Interviewer: The target is an SgcJ/EcaC family oxidoreductase from Saccharopolyspora: MAVESNREAIERVVAEVQRTQRAKDAEGFLALFHPDALWTTAAGKVLIGFDAIAEFTRAVLPGASWDGEVTYEAVHVQFLRPDVAAVKVRQIYNSEGTEGAPTYVLTRESDGRWLVHVGQNTLVAS

The starting design is a 65-residue minibinder: MARKRLTRREQERLEAEAAAANLLRKNGFNGVTEEMIKKVAKLFPDFSREELEEIMEEVFERLKQ

A model of the two together, with the target as the first chain:
């Protein structure tokens, strides 16, 4: 039985962010989060803790209009500790090429899952 | 058509529109209510009441089609 590397597990989390965002799947997106997570939206809204992230996500994501074109690429994974990773992400919001450059911090749980602990979205200025 | 890049404010408006669309779908597209406007206002406090009314009406008309 092959053991998934930590890098592969982290890349799979980023791929699941993409899938859930495209599907507008609020519960699937939220399942990726650490209970103590911190999130800053692309518009700069600060969300502290799972409950705040969930309230916002459940209100917004199911109604989103980006037509499933959003993409997320893990462009760099850096292990700060064996169980803590910083991930640079390239994000394209729509077919017109609006770009984001989020940073995620993921932490590994005792069961081996990697969860999003911090998400800092950044719109790339033109 | 020229490629459009979103400002922070434009991104925030898209998020408010998404919240509006979600609420309108849950209501079966029966119209814009005060309760919906208050829910969106709570999530997006930087929009004026007038802006939120415009957002709700625009989304309602768009999705009705």
């Amino acid at each position: 039985m092959a053991v998934e590397s930590n890098r592969e597990a982290i890349e799979r989390v980023v791929a699941e962010v993409q899938r859930t965002q495209r599907a507008k799947d609020a519960e699937g997106f939220l399942a990726l989060f650490h209970p103590d997570a911190l999130w800053t939206t692309a518009a700069g809204k600060v969300l502290i803790g799972f409950d705040a992230i969930a309230e916002f996500t459940r209100a917004v994501l199911p109604g989103a209009s980006w037509d499933g074109e959003v993409t997320y690429e893990a462009v760099h994974v850096q292990f700060l500790r064996p169980d803590v990773a910083a991930v640079k992400v390239r994000q394209i919001y729509n077919s017109e090429g609006t770009e984001g450059a989020p940073t995620y911090v993921l932490t590994r749980e005792s069961d081996g899952r990697w969860l999003v602990h911090v998400g800092q979205n950044t719109l790339v200025a033109s | 058509m020229a490629r459009k890049r979103l400002t922070r404010r434009e991104q925030e408006r898209l998020e408010a529109e998404a919240a509006a669309a979600n609420l309108l779908r849950k209501n079966g597209f029966n119209g814009v209510t005060e309760e919906m406007i208050k829910k969106v206002a709570k999530l997006f406090p930087d929009f004026s009441r007038e802006e939120l009314e415009e957002i709700m009406e625009e989304v309602f008309e768009r999705l009705k089609q």

How does it sit?

Designer: Every structure and outcome here is computed, and none is measured. The binder's first helix lies across target A42, A43 and L123 and the stretch from F56 to A64, where binder N22 hydrogen-bonds to the backbone of R58 and A59. Binder L43 and F44 meet target K45 and F56, and binder K42 forms a salt bridge with target E55. The binder's N-terminal loop reaches target T98 and S126.

Interviewer: In the first helix, A18 nestles against target V60, G63 and A64, while A19 grazes A59 and V60. Is binding lower or higher after A18S+A19D?

Designer: Much lower, by prediction, with no reliable placement of the binder. Burying a hydroxyl or a charge against this nonpolar surface is probably costly, though either mutation could be responsible.

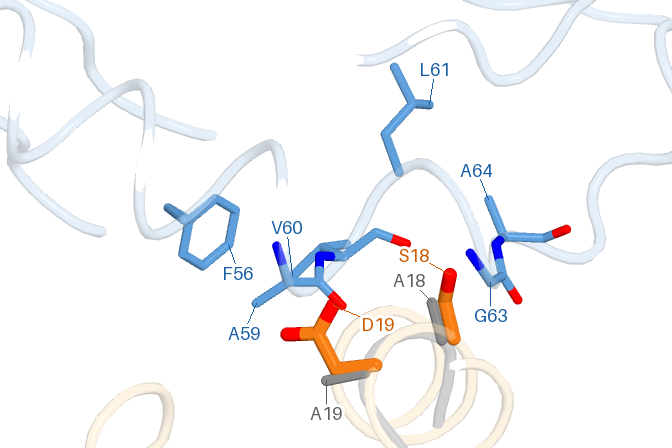
A18S+A19D overlaid on the earlier pose near target A59, V60, G63 and A64, with old side chains gray, new ones orange and target residues blue. These views use one predicted model apiece and draw its polar contacts as dashes; the description keeps to bonds found in a majority of the models.

Interviewer: Helix residue A21 touches target G63, and loop residue F44 rests against target K45, F56 and V60. Is binding preserved, improved or reduced following A21E+F44Y?

Designer: Sharply reduced in the model, which finds no convincing complex. Both mutations bring polar groups into close contacts that may not accommodate them.

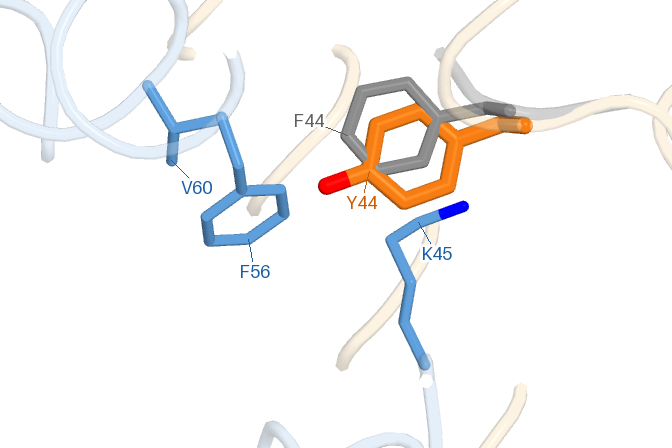
F44Y with target K45, F56 and V60.

Interviewer: What's F44P alone likely to do, at that same patch?

Designer: Likely diminish binding greatly; the binding mode becomes uncertain. Proline removes the aromatic ring and constrains the loop, so I infer that the ring's contacts, the loop's shape or both matter.

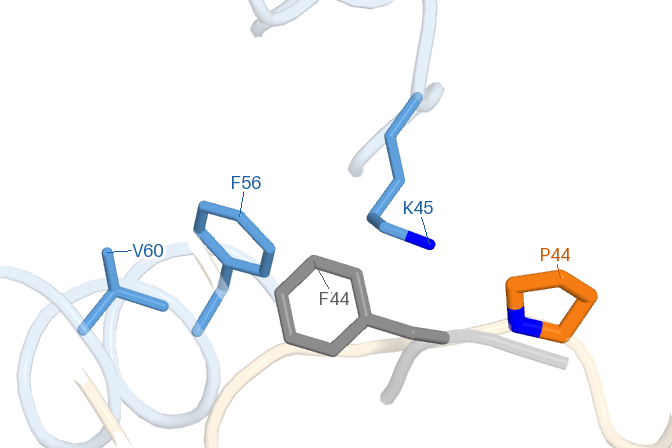
F44P overlaid on the earlier pose near target K45, F56 and V60.

Interviewer: First-helix E12 lies against target A43, and A18 against V60, G63 and A64. Does E12R+A18S do anything to binding?

Designer: Yes, it's predicted to weaken it severely, leaving no dependable pose. Both candidates carrying A18S fare badly, suggesting that this snug spot prefers alanine, but the charge reversal at position 12 could also be to blame.

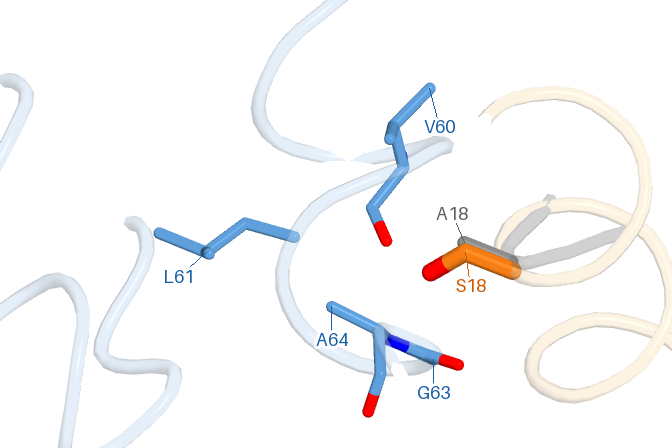
A18S overlaid on the earlier pose near target V60, G63 and A64.

Interviewer: R8, near the start of the first helix, only brushes target A42, A43 and L123. Does R8P improve complementarity?

Designer: Yes, predicted binding improves, making this the best design so far. P8 settles against target A43 and L123. Proline often suits a helix's first turn, and its compact nonpolar ring probably fits this patch better than a flexible, charged arginine.

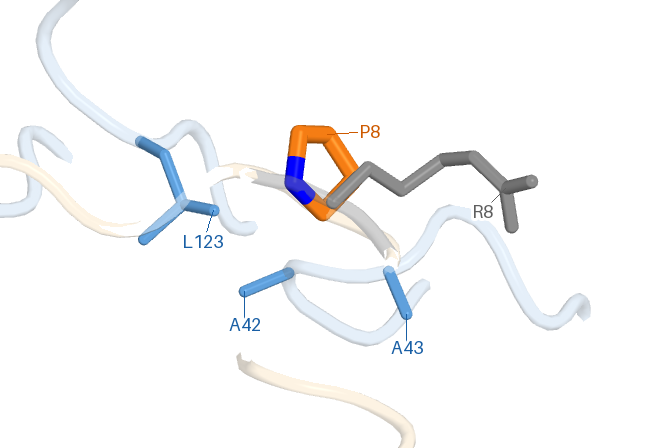
R8P with target A42, A43 and L123.

Interviewer: With P8 in place, loop residue L6 leans on target T98, and F44 on K45 and F56. Is binding lower or higher after L6Y+F44L?

Designer: Far lower in the prediction, with no trustworthy pose. Leucine is hydrophobic but may not replace a flat ring beside target F56. The bulkier tyrosine could also be at fault.

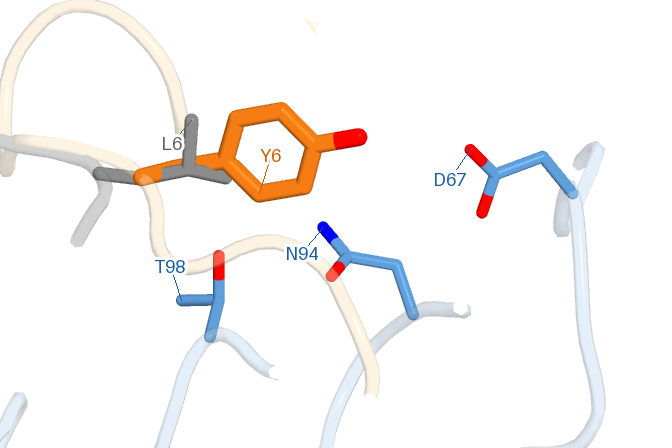
L6Y overlaid on the earlier pose near target D67, N94 and T98.

Interviewer: First-helix E15 lies over target F56 and V60. Is binding preserved, improved or reduced following E15M?

Designer: Preserved, as modelled, so the mutation isn't kept. Methionine retains those contacts and reaches target T41, while binder F44 loses touch with K45. Perhaps a long side chain matters more here than its charge.

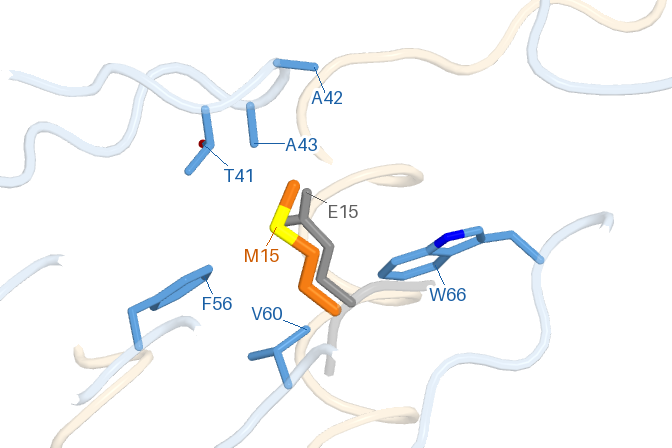
E15M with target T41, F56 and V60.

Interviewer: L6 touches target T98, and E12 touches target A43. What's L6Q+E12L likely to do?

Designer: Likely diminish binding. Both contacts survive, Q6 hydrogen-bonds to target E96, and binder R3 meets E96 too, but binder K4 loses its backbone hydrogen bond to T98. The loop seems to shift, and added contacts don't guarantee a better design.

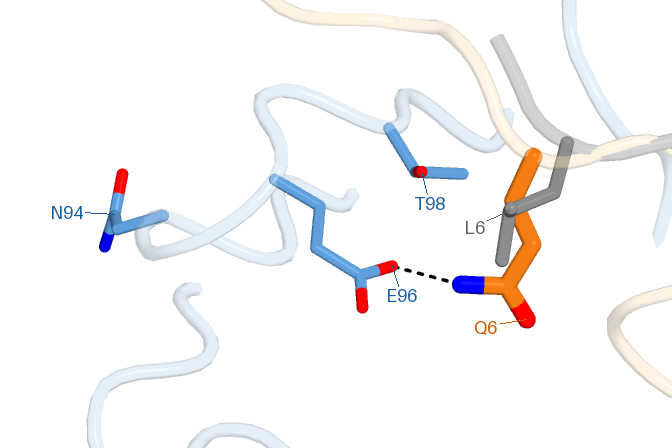
L6Q with target N94, E96 and T98.

Interviewer: Second-helix L43 makes a backbone hydrogen bond to target K45, and F44 contacts K45 and F56. Does L43V+F44S do anything to binding?

Designer: Yes, it weakens predicted binding drastically, and no clear pose emerges. Serine gives up the ring and valine is less suited to a helix, so either could undo this corner of the interface.

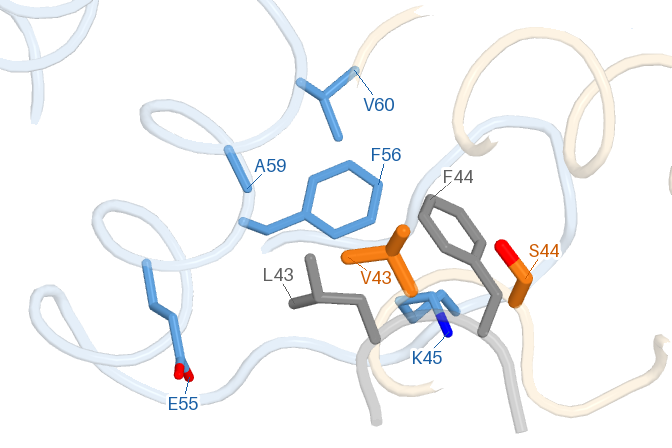
L43V+F44S overlaid on the earlier pose near target K45, E55, F56 and V60.

Interviewer: First-helix R25 just skims target P62 and G63. Does R25L improve complementarity?

Designer: No, modelled binding worsens greatly, and the binder can't be placed with confidence. Such light contacts don't explain that. Arginine's charge or reach may matter at this edge.

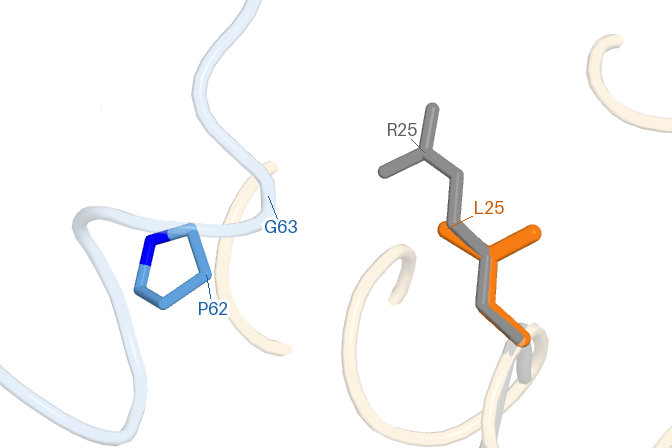
R25L overlaid on the earlier pose near target P62 and G63.

Interviewer: Back to E12, against target A43. Is binding lower or higher after E12V alone?

Designer: Much lower, by prediction. Valine still touches A43 and binder R3 gains contact with target E96, but binder K4 loses its bond to T98 and F44 leaves K45. Candidates with arginine, leucine or valine here all fall behind, which suggests the glutamate itself matters, although only valine appears alone.

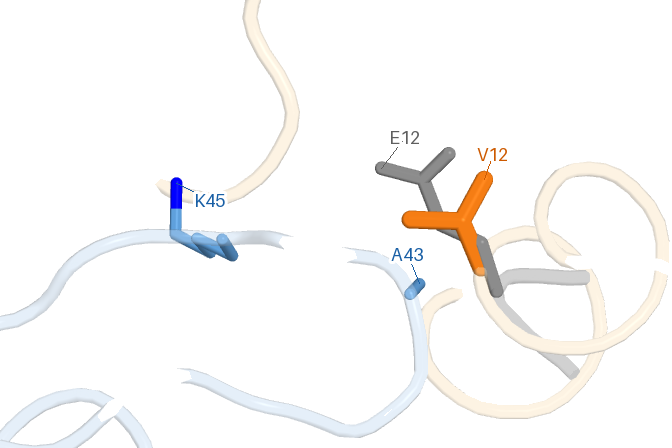
E12V with target A43 and K45.

Interviewer: A19 grazes target A59 and V60, and F44 contacts K45 and F56. Is binding preserved, improved or reduced following A19S+F44W?

Designer: The model has it greatly reduced. W44 touches target K45, F56 and V60, S19 only brushes A59, and binder N22 loses contact with P62. The larger ring may nudge the binder out of position, though serine could contribute. Every replacement of F44 so far accompanies a large drop, pointing to a close fit for phenylalanine.

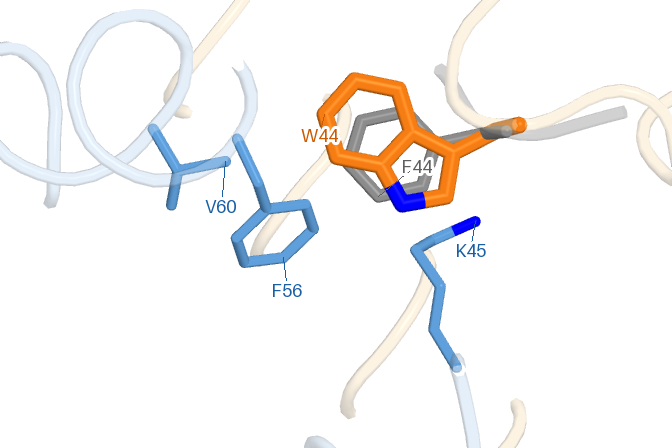
F44W with target K45, F56 and V60.

Interviewer: A2, in the N-terminal loop, has no lasting target contact, and A19 lightly touches target A59 and V60. What's A2N+A19M likely to do?

Designer: Likely enhance binding, and both mutations join P8 in the best design so far. M19 rests against target A59, while N2 just reaches E96. A longer nonpolar side chain plausibly covers A59 better than alanine, serine or aspartate, but the gain belongs to the pair.

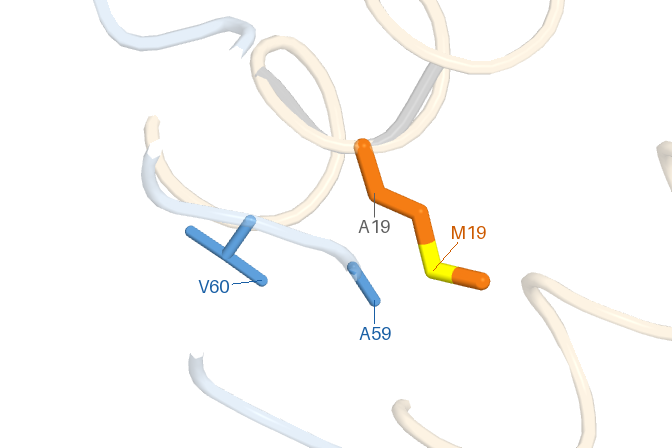
A19M with target A59 and V60.

Interviewer: First-helix Q11 contacts target A42 and L123, while loop residue F29 makes no consistent target contact. Does Q11M+F29L do anything to binding?

Designer: Yes, it's expected to strengthen it, and both carry forward in the best design so far. M11 lies against target Y93 and L123, and binder L6 gains a backbone hydrogen bond to T98. Methionine probably suits those hydrophobic neighbors better than an amide does. L29 stays off the interface, though it could act through the fold.

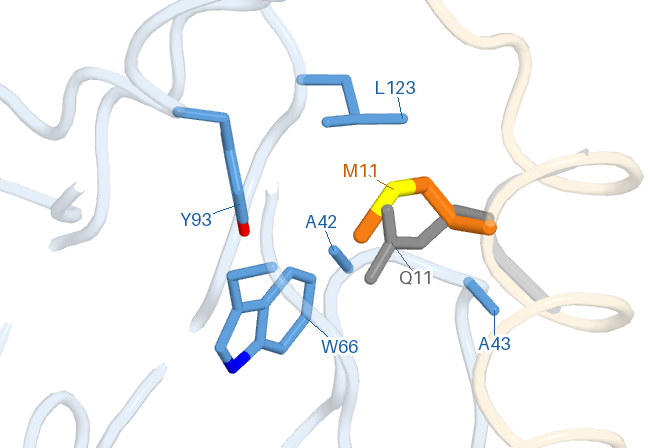
Q11M with target A42, Y93 and L123.

Interviewer: Binder M56, in the third helix, has no regular contact with the target. Does M56I improve complementarity?

Designer: No, predicted binding is unchanged, so methionine stays. Isoleucine also sits away from the target. Binder K4 loses its bond to T98, so that loss alone probably doesn't explain the earlier drops.

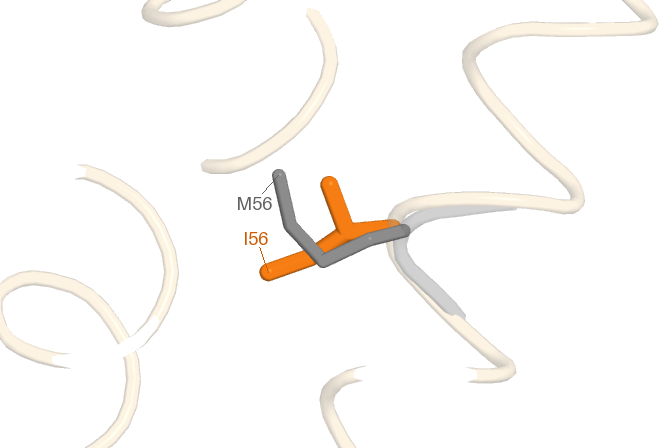
M56I, with no target residue close enough to draw.

Interviewer: R3, in the N-terminal loop, brushes target E96. Is binding lower or higher after R3F?

Designer: Neither; it's computed to be essentially the same, and R3 stays. Phenylalanine finds no stable partner, while binder R5 gains a salt bridge with target E99. Position 3 appears to contribute little.

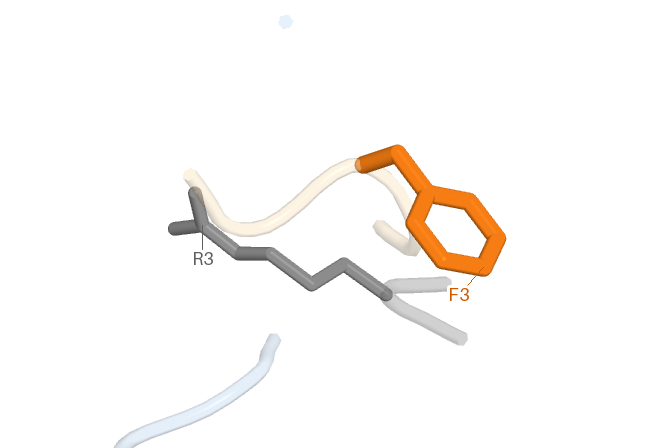
R3F, with the old binder overlaid on the new pose and no target residue close enough to draw.

Interviewer: R5, in the same loop, rests against target S126. Is binding preserved, improved or reduced following R5N?

Designer: Preserved in the prediction, and R5 stays. Asparagine keeps the S126 contact, so arginine's charge seems unnecessary there. The salt bridge between binder K42 and target E55 disappears without evident cost.

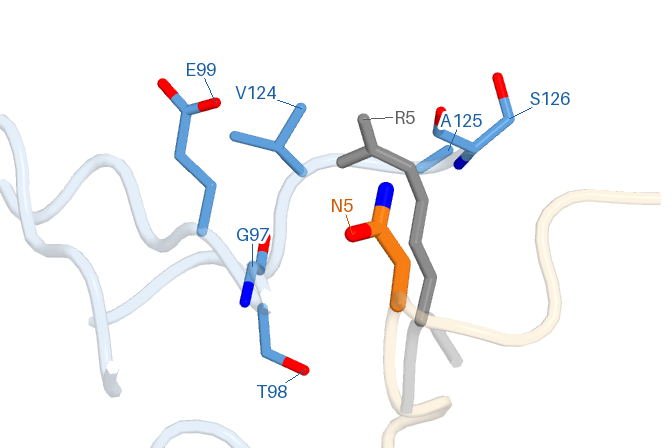
R5N with target E99, V124 and S126.

Interviewer: Which design is best overall?

Designer: The one carrying A2N+R8P+Q11M+A19M+F29L, with a confidently modelled interface and far better predicted binding than the start: MNRKRLTPREMERLEAEAMAANLLRKNGLNGVTEEMIKKVAKLFPDFSREELEEIMEEVFERLKQ

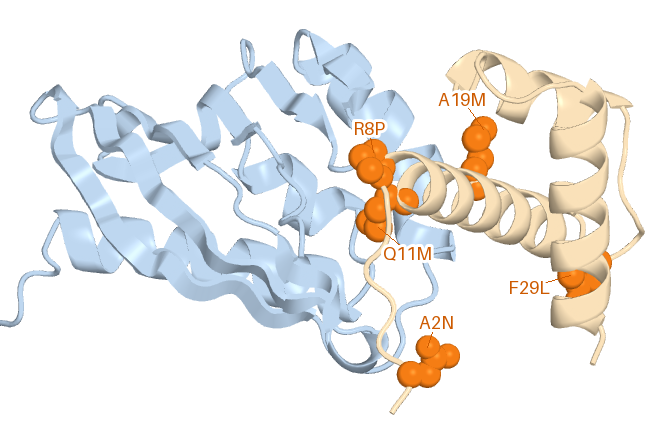
The final complex, with the target pale blue, the binder pale orange and side chains that differ from the start as orange spheres.

Interviewer: What does this target want from a binder?

Designer: The predictions favor nonpolar coverage along the first helix: proline at binder position 8 against target A43 and L123, methionine at 11 against Y93 and L123, and methionine at 19 over A59, though each methionine arrives with another mutation. They favor phenylalanine at 44 against target K45, F56 and V60, and probably a small alanine at 18 against V60, G63 and A64. Position 15 accepts glutamate or methionine over target F56 and V60.

The model also retains hydrogen bonds from binder N22 to the backbone of target R58 and A59, and from the binder's backbone at K4 and L6 to T98 and at L43 to K45. Binder positions 3, 5 and 56 tolerate the changes seen.

The predictions argue against replacing binder F44 and, less firmly, against polar side chains at 18 and 19. They also warn against adding hydrophobicity indiscriminately: binder E12 and R25 touch the target only modestly, yet valine at 12 and leucine at 25 each bring a large predicted loss.